The binder covers a largely helical, acidic face of the CdiI immunity protein domain-containing protein from Actinomycetes, where glutamates and aspartates are interspersed with hydrophobic side chains. It is a 92-residue minibinder that makes contact through two helices and a loop.

Target sequence: MSEHPQLVTQLLSAVVAYTWFFETCDETVLDDDTALKQQEYAGYLLNQLSDADKRRVADELAILAASETDPAYREFVETFAFAMGLVESEEG

Starting binder: DVNNLIREAVRRIRAAIRRSVRRAGIGGEALDAEARRLYRIGLAAFAPYAKKFYSSSDPEEKIRYALQGYLAANQAIKDEFPAYEPRNDFPQ

Here is the predicted structure of the unmutated complex.
């Protein structure tokens, strides 16, 4: 395994940030159907991960959420794994 | 895939909430706060059906529970925020 300690964390941070843009984007900037399809595609890709890697992603999201100060973004990060189908419950 | 139905329902609920709140003239931090409030109301109504969904081994039962949960969530949100307009594209 690579010893680049931030690779997975930074890539995941970017995916979450772009997904947040799709979540919050005004319909005059991007229509709702297109924004929804982008989020569905992200979920599709992430769901190809092994169960072990899905658990790793969920663990990394919890760490990322703990460092977030904006309440709305923190909750989005906290629920991202459930919203993408990586876990079966919001508390999981 | 049937196992995607819960996250597809949740994603559609989140999108419809934000669009409806925005169209009602609520923006910025107030939009984020109202969206979070309505989402929690919807999820509380959804939760009993999500539990039945995950407890079932029959795909047709799962489809019915996901739809029932989706409809219950939308109704609870509509009761709380009359301007709410649910999406009509939930997969079945």
């Amino acid at each position: 395994m690579s010893e680049h300690p931030q690779l997975v964390t930074q890539l995941l941070s970017a995916v979450v940030a772009y997904t947040w843009f799709f979540e919050t984007c005004d319909e005059t900037v991007l229509d709702d159907d297109t924004a929804l399809k982008q989020q569905e595609y992200a979920g599709y890709l992430l769901n190809q991960l092994s169960d072990a890697d899905k658990r790793r992603v969920a663990d990394e999201l919890a760490i990322l959420a703990a460092s977030e100060t904006d309440p709305a973004y923190r909750e989005f990060v906290e629920t991202f794994a459930f919203a993408m189908g990586l876990v079966e419950s919001e508390e999981g | 895939d049937v196992n995607n139905l819960i996250r597809e329902a949740v994603r559609r609920i989140r999108a419809a909430i934000r669009r409806s709140v925005r169209r009602a003239g609520i923006g910025g931090e107030a939009l984020d706060a109202e969206a979070r409030r309505l989402y929690r109301i919807g999820l509380a109504a959804f939760a009993p059906y999500a539990k039945k969904f995950y407890s079932s081994s029959d795909p047709e039962e799962k489809i019915r529970y996901a739809l029932q949960g989706y409809l219950a969530a939308n109704q609870a949100i509509k009761d709380e925020f009359p301007a709410y307009e649910p999406r009509n594209d939930f997969p079945q």

All structures and binding effects here are computed predictions, not measurements. Each trial modifies the current lead, meaning the best design so far, and is compared with it.

## Trial 1: R18N

Binder R18, on helix 1, rests against target E23 and T24. The call for R18N is that predicted binding is sharply down. The variant has no reliable pose to inspect, but asparagine plausibly lacks the reach and charge this acidic patch suits.

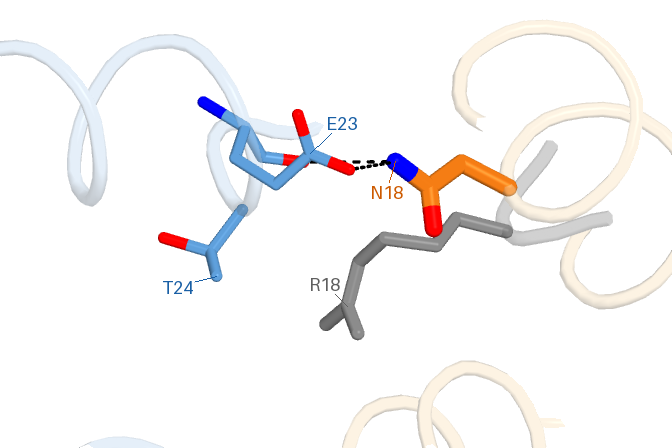
R18N beside target E23 and T24, with the old side chain gray, the new one orange and target residues blue. Dashes in these pictures mark polar contacts in a single prediction; the text counts only contacts that most of the models share.

## Trial 2: R7M

Binder R7, also on helix 1, touches target M84. Predicted affinity with R7M is greatly improved, and this becomes the current lead. M7 keeps M84 and adds target E40, G43 and Y44, while binder N4 and E8 pick up Y44 and binder R11 forms a salt bridge with target E23. A flexible, nonpolar side chain probably settles here more easily than a charged one.

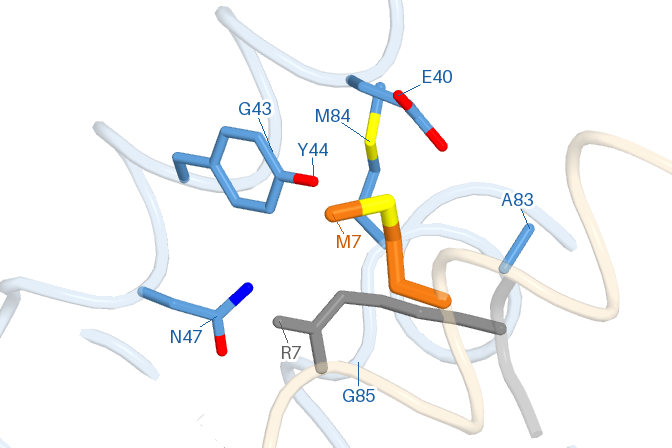
R7M among target E40, G43, Y44 and M84.

## Trial 3: R18H

In the current lead, R18 contacts target E23 and T24 and hydrogen-bonds to the E23 backbone. Carrying R18H, the binder is expected to bind worse. Histidine still touches E23 but loses the hydrogen bond and T24, again suggesting a need for arginine's length and charge.

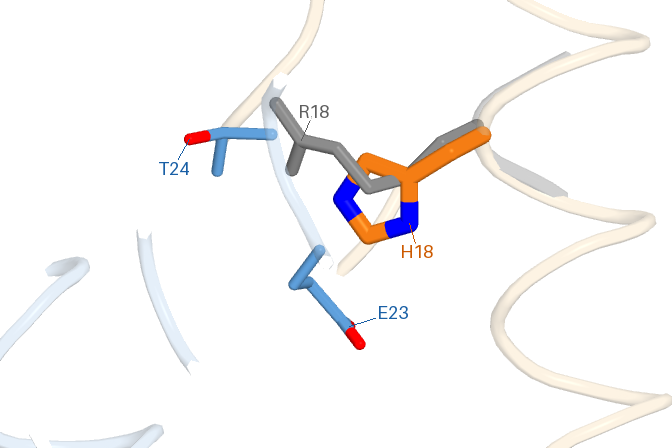
R18H next to target E23 and T24.

## Trial 4: M7H and R11E

Binder M7 lies against target E40, G43, Y44 and M84, while binder R11 pairs with target E23 and touches L36 and Q39. With M7H and R11E, modelled affinity falls steeply. No dependable pose emerges. Poorer packing at 7 and a new negative charge facing an acidic surface could both contribute.

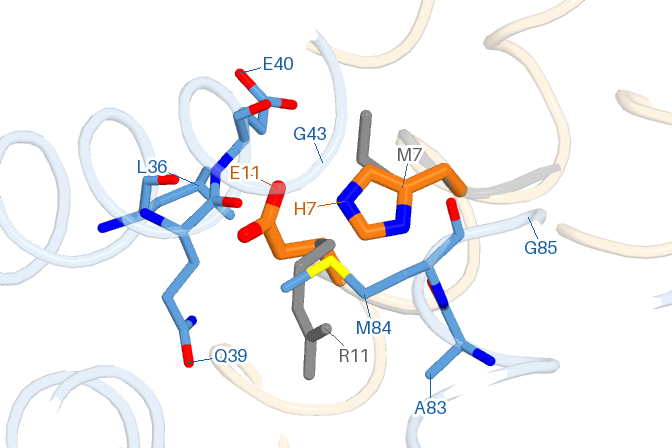
M7H and R11E laid onto the earlier design's pose, near target L36, Q39, E40 and M84.

## Trial 5: R11L and Y39R

Binder R11 bridges to target E23 and contacts L36 and Q39; binder Y39, on helix 2, touches target T79. Once R11L and Y39R are introduced, the predicted interaction strengthens, and both are carried forward. L11 sits against target Q39 and E40, and R39 forms salt bridges with target E75 and E90. Either nonpolar packing or the new charge pairs could outweigh the lost E23 bridge.

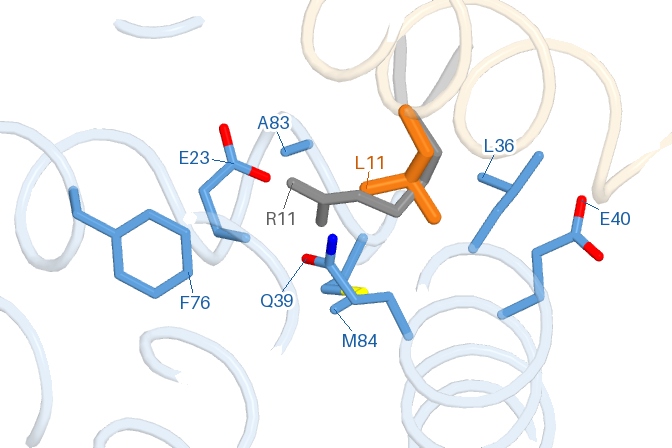
R11L with target E23, L36, Q39 and E40.

## Trial 6: M7R and R22Q

Binder M7 now contacts target E40, G43, Y44, A83 and M84. Further along helix 1, R22 touches target D26 and hydrogen-bonds to the T24 backbone. For M7R with R22Q, computed binding is down. R7 keeps G43 and M84 and bonds to the E40 backbone, but loses Y44 and A83; Q22 hydrogen-bonds to D26. Trial 2 points to the loss of methionine as the likely cost, though R22Q may contribute.

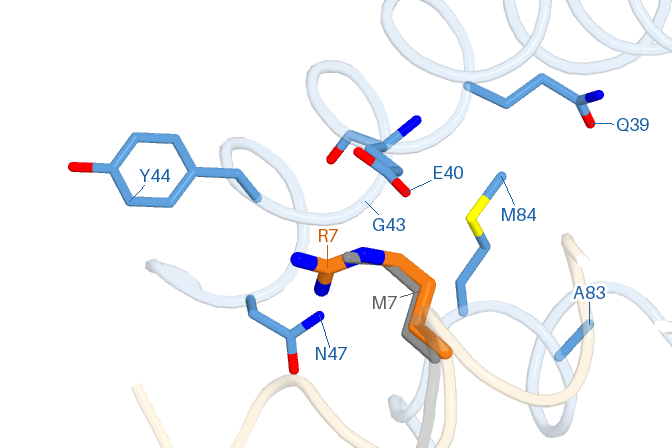
M7R near target E40, G43, Y44 and M84.

## Trial 7: R36M

Binder R36, on helix 2, lies across target P71, A72 and E75. Predicted affinity with R36M is essentially unaltered. Methionine retains P71 and E75, while binder R40 loses its salt bridge to E75. Charge at 36 seems dispensable, and the current lead stays.

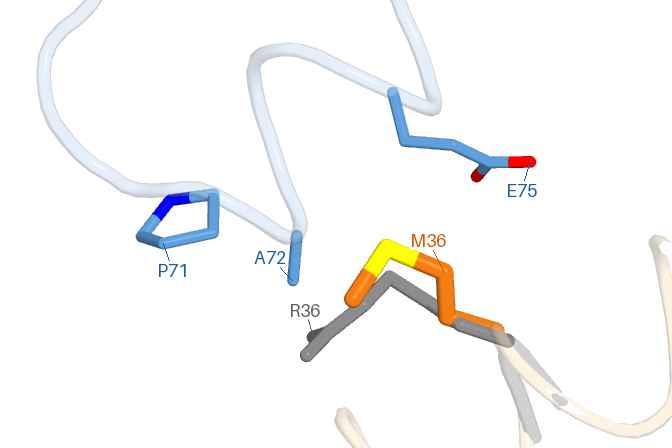
R36M against target P71, A72 and E75.

## Trial 8: N4V

Binder N4, early in helix 1, touches target Y44. Carrying N4V, the binder is predicted to bind much like the current lead. Valine adds target N47, and binder Q92 gains hydrogen bonds to target K37 and E40. These extra contacts bring no evident benefit, and N4 is retained.

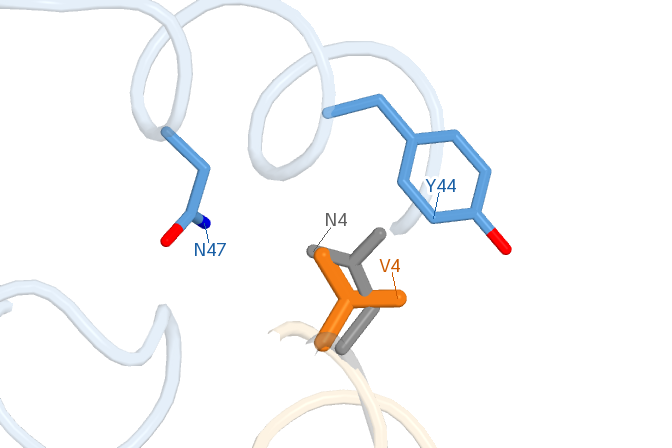
N4V beside target Y44 and N47.

## Trial 9: L43M

Binder L43, on helix 2, leans on target F82. With L43M, computed affinity rises, and the variant becomes the current lead. M43 lies against target E90 instead, and binder Q92 gains a hydrogen bond to target E40. The longer, unbranched side chain may fit better, although the contacts alone do not explain the gain.

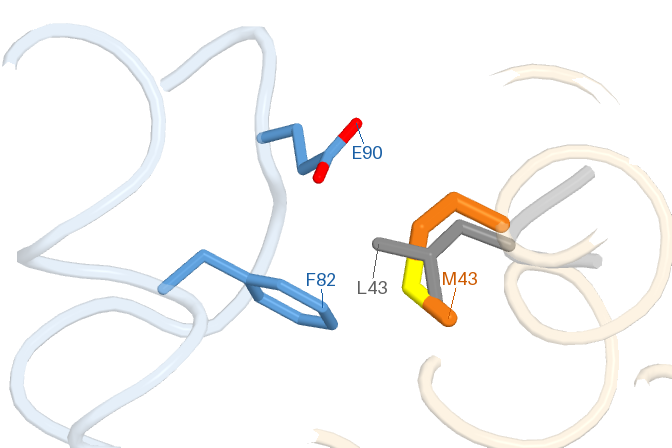
L43M with target F82 and E90.

## Trial 10: M43R and Q92H

Binder M43 contacts target E90, and Q92, the binder's last residue, hydrogen-bonds to target E40. Once M43R and Q92H are introduced, the modelled interaction weakens. R43 forms salt bridges with target E75 and E90, but binder R39 loses its own bridge to E90, and H92 makes no lasting contact. The arginines may be competing for the same partners, though the cost could lie with either substitution.

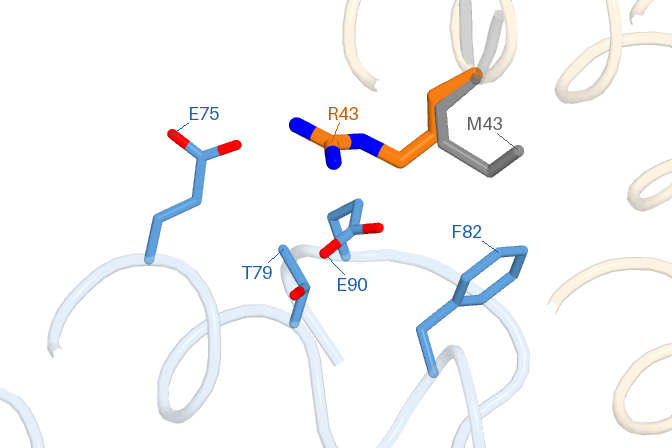
M43R among target E75, T79, F82 and E90.

## Trial 11: R40A and Q92R

Binder R40, on helix 2, pairs with target E75, while binder Q92 bonds to target E40. The call for R40A with Q92R is that predicted binding is flat. A40 loses touch with the target, whereas R92 forms a salt bridge with E40 and a hydrogen bond with target Y44. The effects may cancel, or both may be small.

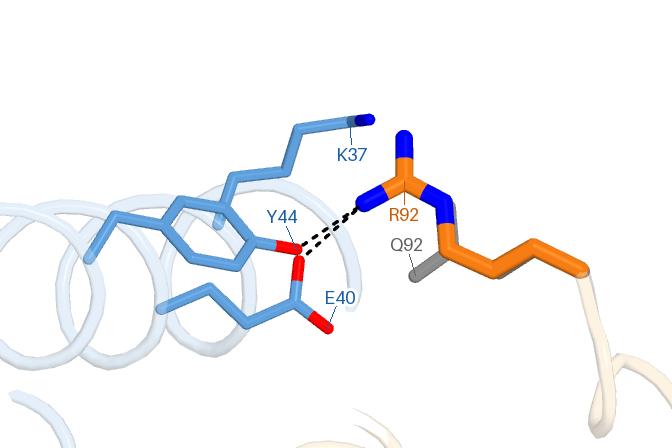
Q92R near target K37, E40 and Y44.

## Trial 12: L11M and R39Y

Binder L11 touches target Q39 and E40; binder R39 bridges to target E75 and E90 and contacts T79. Expected affinity with L11M and R39Y is compromised. M11 adds target M84, while Y39 keeps T79 and hydrogen-bonds to E90. Losing the salt bridges is a plausible cause, but the substitution at 11 cannot be excluded.

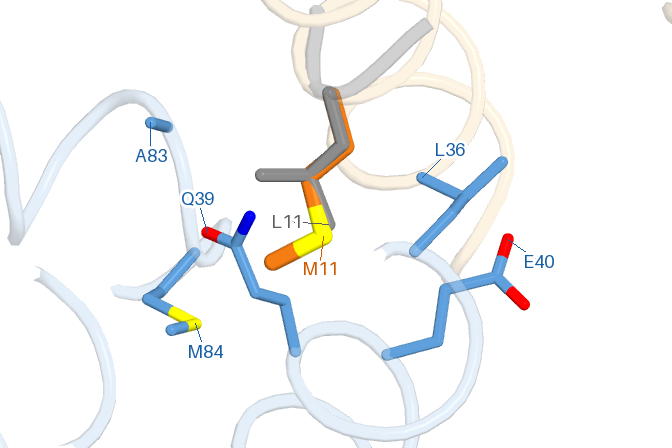
L11M beside target Q39, E40 and M84.

## Trial 13: L11R and R39T

The same binder positions change again: L11, against target Q39 and E40, and R39, paired with target E75 and E90. Carrying L11R and R39T, the binder is predicted to bind worse than the current lead. R11 recovers its bridge to target E23, but T39 has no stable partner. That bridge apparently cannot replace what L11 and R39 provide together.

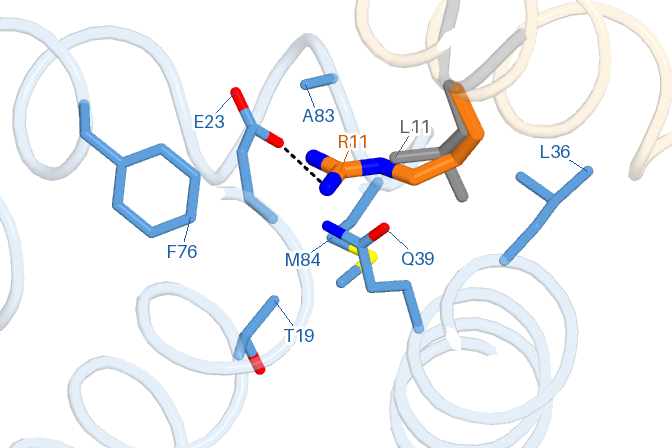
L11R among target E23, L36, Q39 and M84.

## Trial 14: R36V

Binder R36 still spans target P71, A72 and E75. With R36V, modelled affinity holds steady. Valine keeps A72 and E75. Together with R36M, this suggests that modest nonpolar contact is enough here.

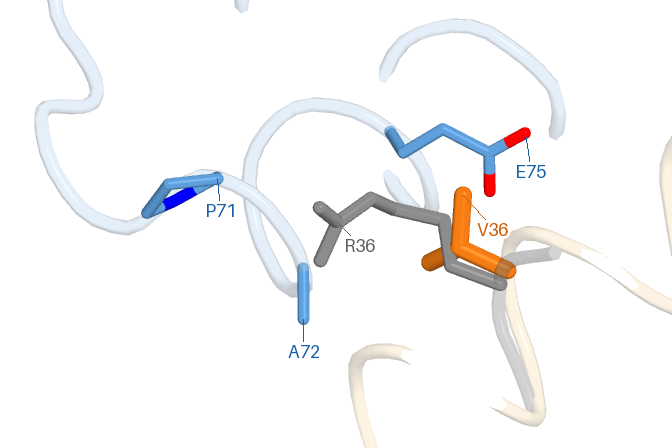
R36V next to target P71, A72 and E75.

## Trial 15: R40H and F46W

On binder helix 2, R40 pairs with target E75 and F46 meets target F82. Once R40H and F46W are introduced, the computed interaction weakens. H40 hydrogen-bonds to E75 in place of the salt bridge. W46 still touches F82, but binder I6 and A50 no longer do. The larger ring may crowd its neighbours, though its effect is not separated from that of R40H.

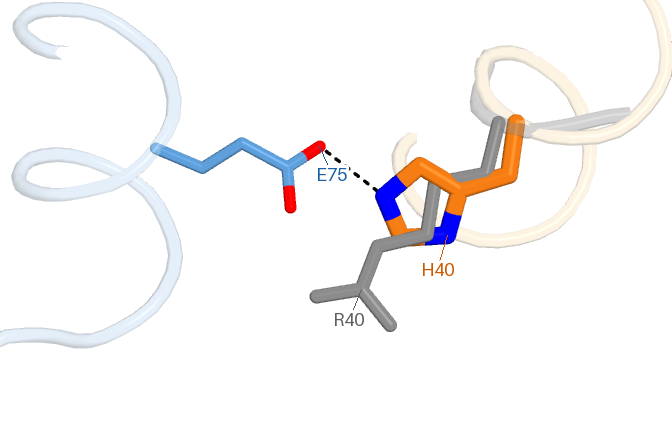
R40H beside target E75.

## Trial 16: R19T

Binder R19, on helix 1, forms salt bridges with target E27 and D32. For R19T, predicted binding is about level. Threonine touches and hydrogen-bonds to target D32. The original bridges may be worth little, as is common when water competes for the charges.

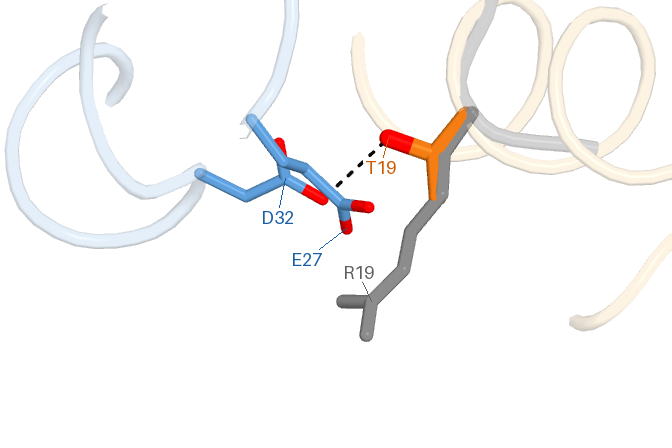
R19T with target E27 and D32.

## Trial 17: N4M and E8K

Binder N4 touches target Y44; binder E8 hydrogen-bonds to that tyrosine and sits near the like charge of target E40. Predicted affinity with N4M and E8K is much the same. M4 adds target N47 and K8 pairs with E40, but binder positions 7 and 8 both lose Y44. Better charge matching may be offset by those losses.

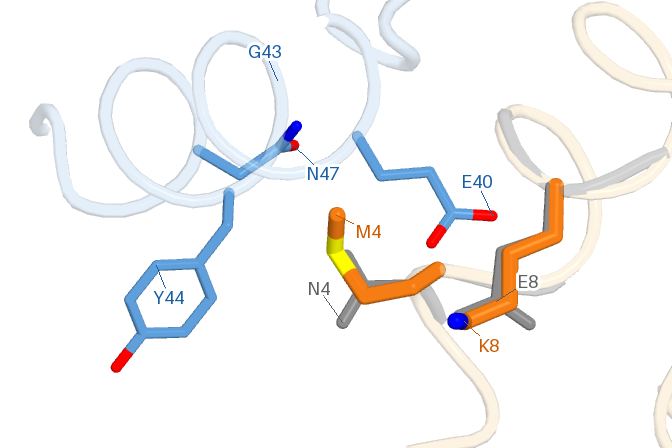
N4M and E8K near target E40, G43, Y44 and N47.

## Trial 18: R19H and Q92N

Binder R19 bridges to target E27 and D32, and binder Q92 bonds to target E40. Carrying R19H and Q92N, the binder is expected to bind like the current lead. H19 hydrogen-bonds to both of arginine's partners, while N92 makes no persistent contact. Neither original side chain appears essential.

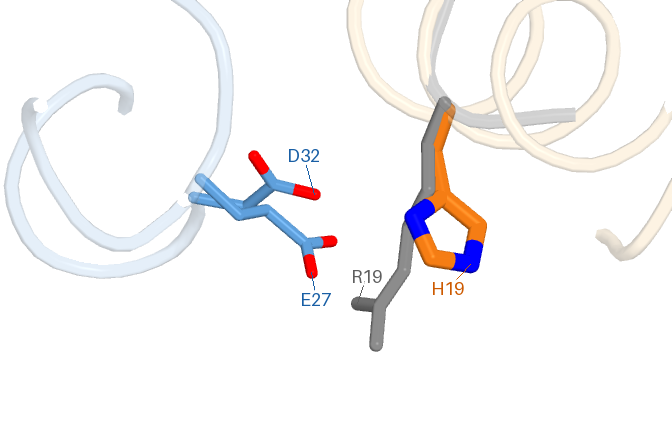
R19H beside target E27 and D32.

## What the target wants

The best design overall comes from trial 9. It carries R7M, R11L, Y39R and L43M and is predicted to bind far better than the start, with a confidently modelled interface.

Final binder: DVNNLIMEAVLRIRAAIRRSVRRAGIGGEALDAEARRLRRIGMAAFAPYAKKFYSSSDPEEKIRYALQGYLAANQAIKDEFPAYEPRNDFPQ

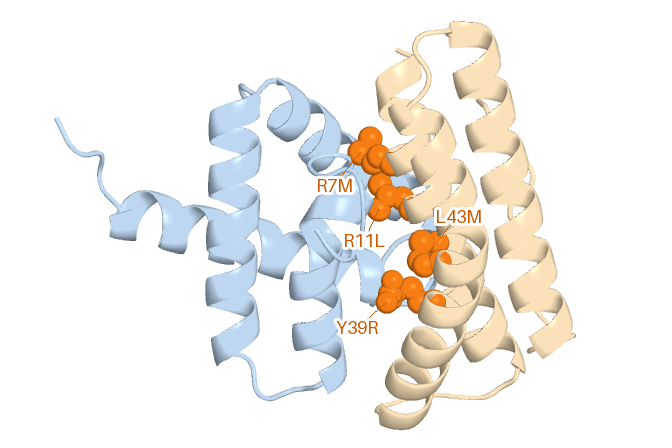
The final complex, with the target pale blue, the binder pale orange and side chains that differ from the start as orange spheres.

On binder helix 1, the predictions most clearly favor methionine at 7, against the target patch around G43, Y44 and M84, and arginine at 18, reaching target E23 and T24. On helix 2, they favor methionine at 43, near target E90. Single substitutions support each of these. Leucine at 11 and arginine at 39 are favored as a pair, supplying nonpolar contact with target Q39 and E40 and salt bridges to target E75 and E90.

Binder positions 4, 19 and 36 are more forgiving. The predictions argue against shorter polar residues at 18 and arginine at 7. Paired substitutions also suggest caution with histidine at 7 or 40, glutamate at 11, arginine at 43 and tryptophan at 46. Acidic as this target is, extra salt bridges do not reliably improve predicted binding: the favored designs combine well-placed arginines with nonpolar side chains at 7, 11 and 43.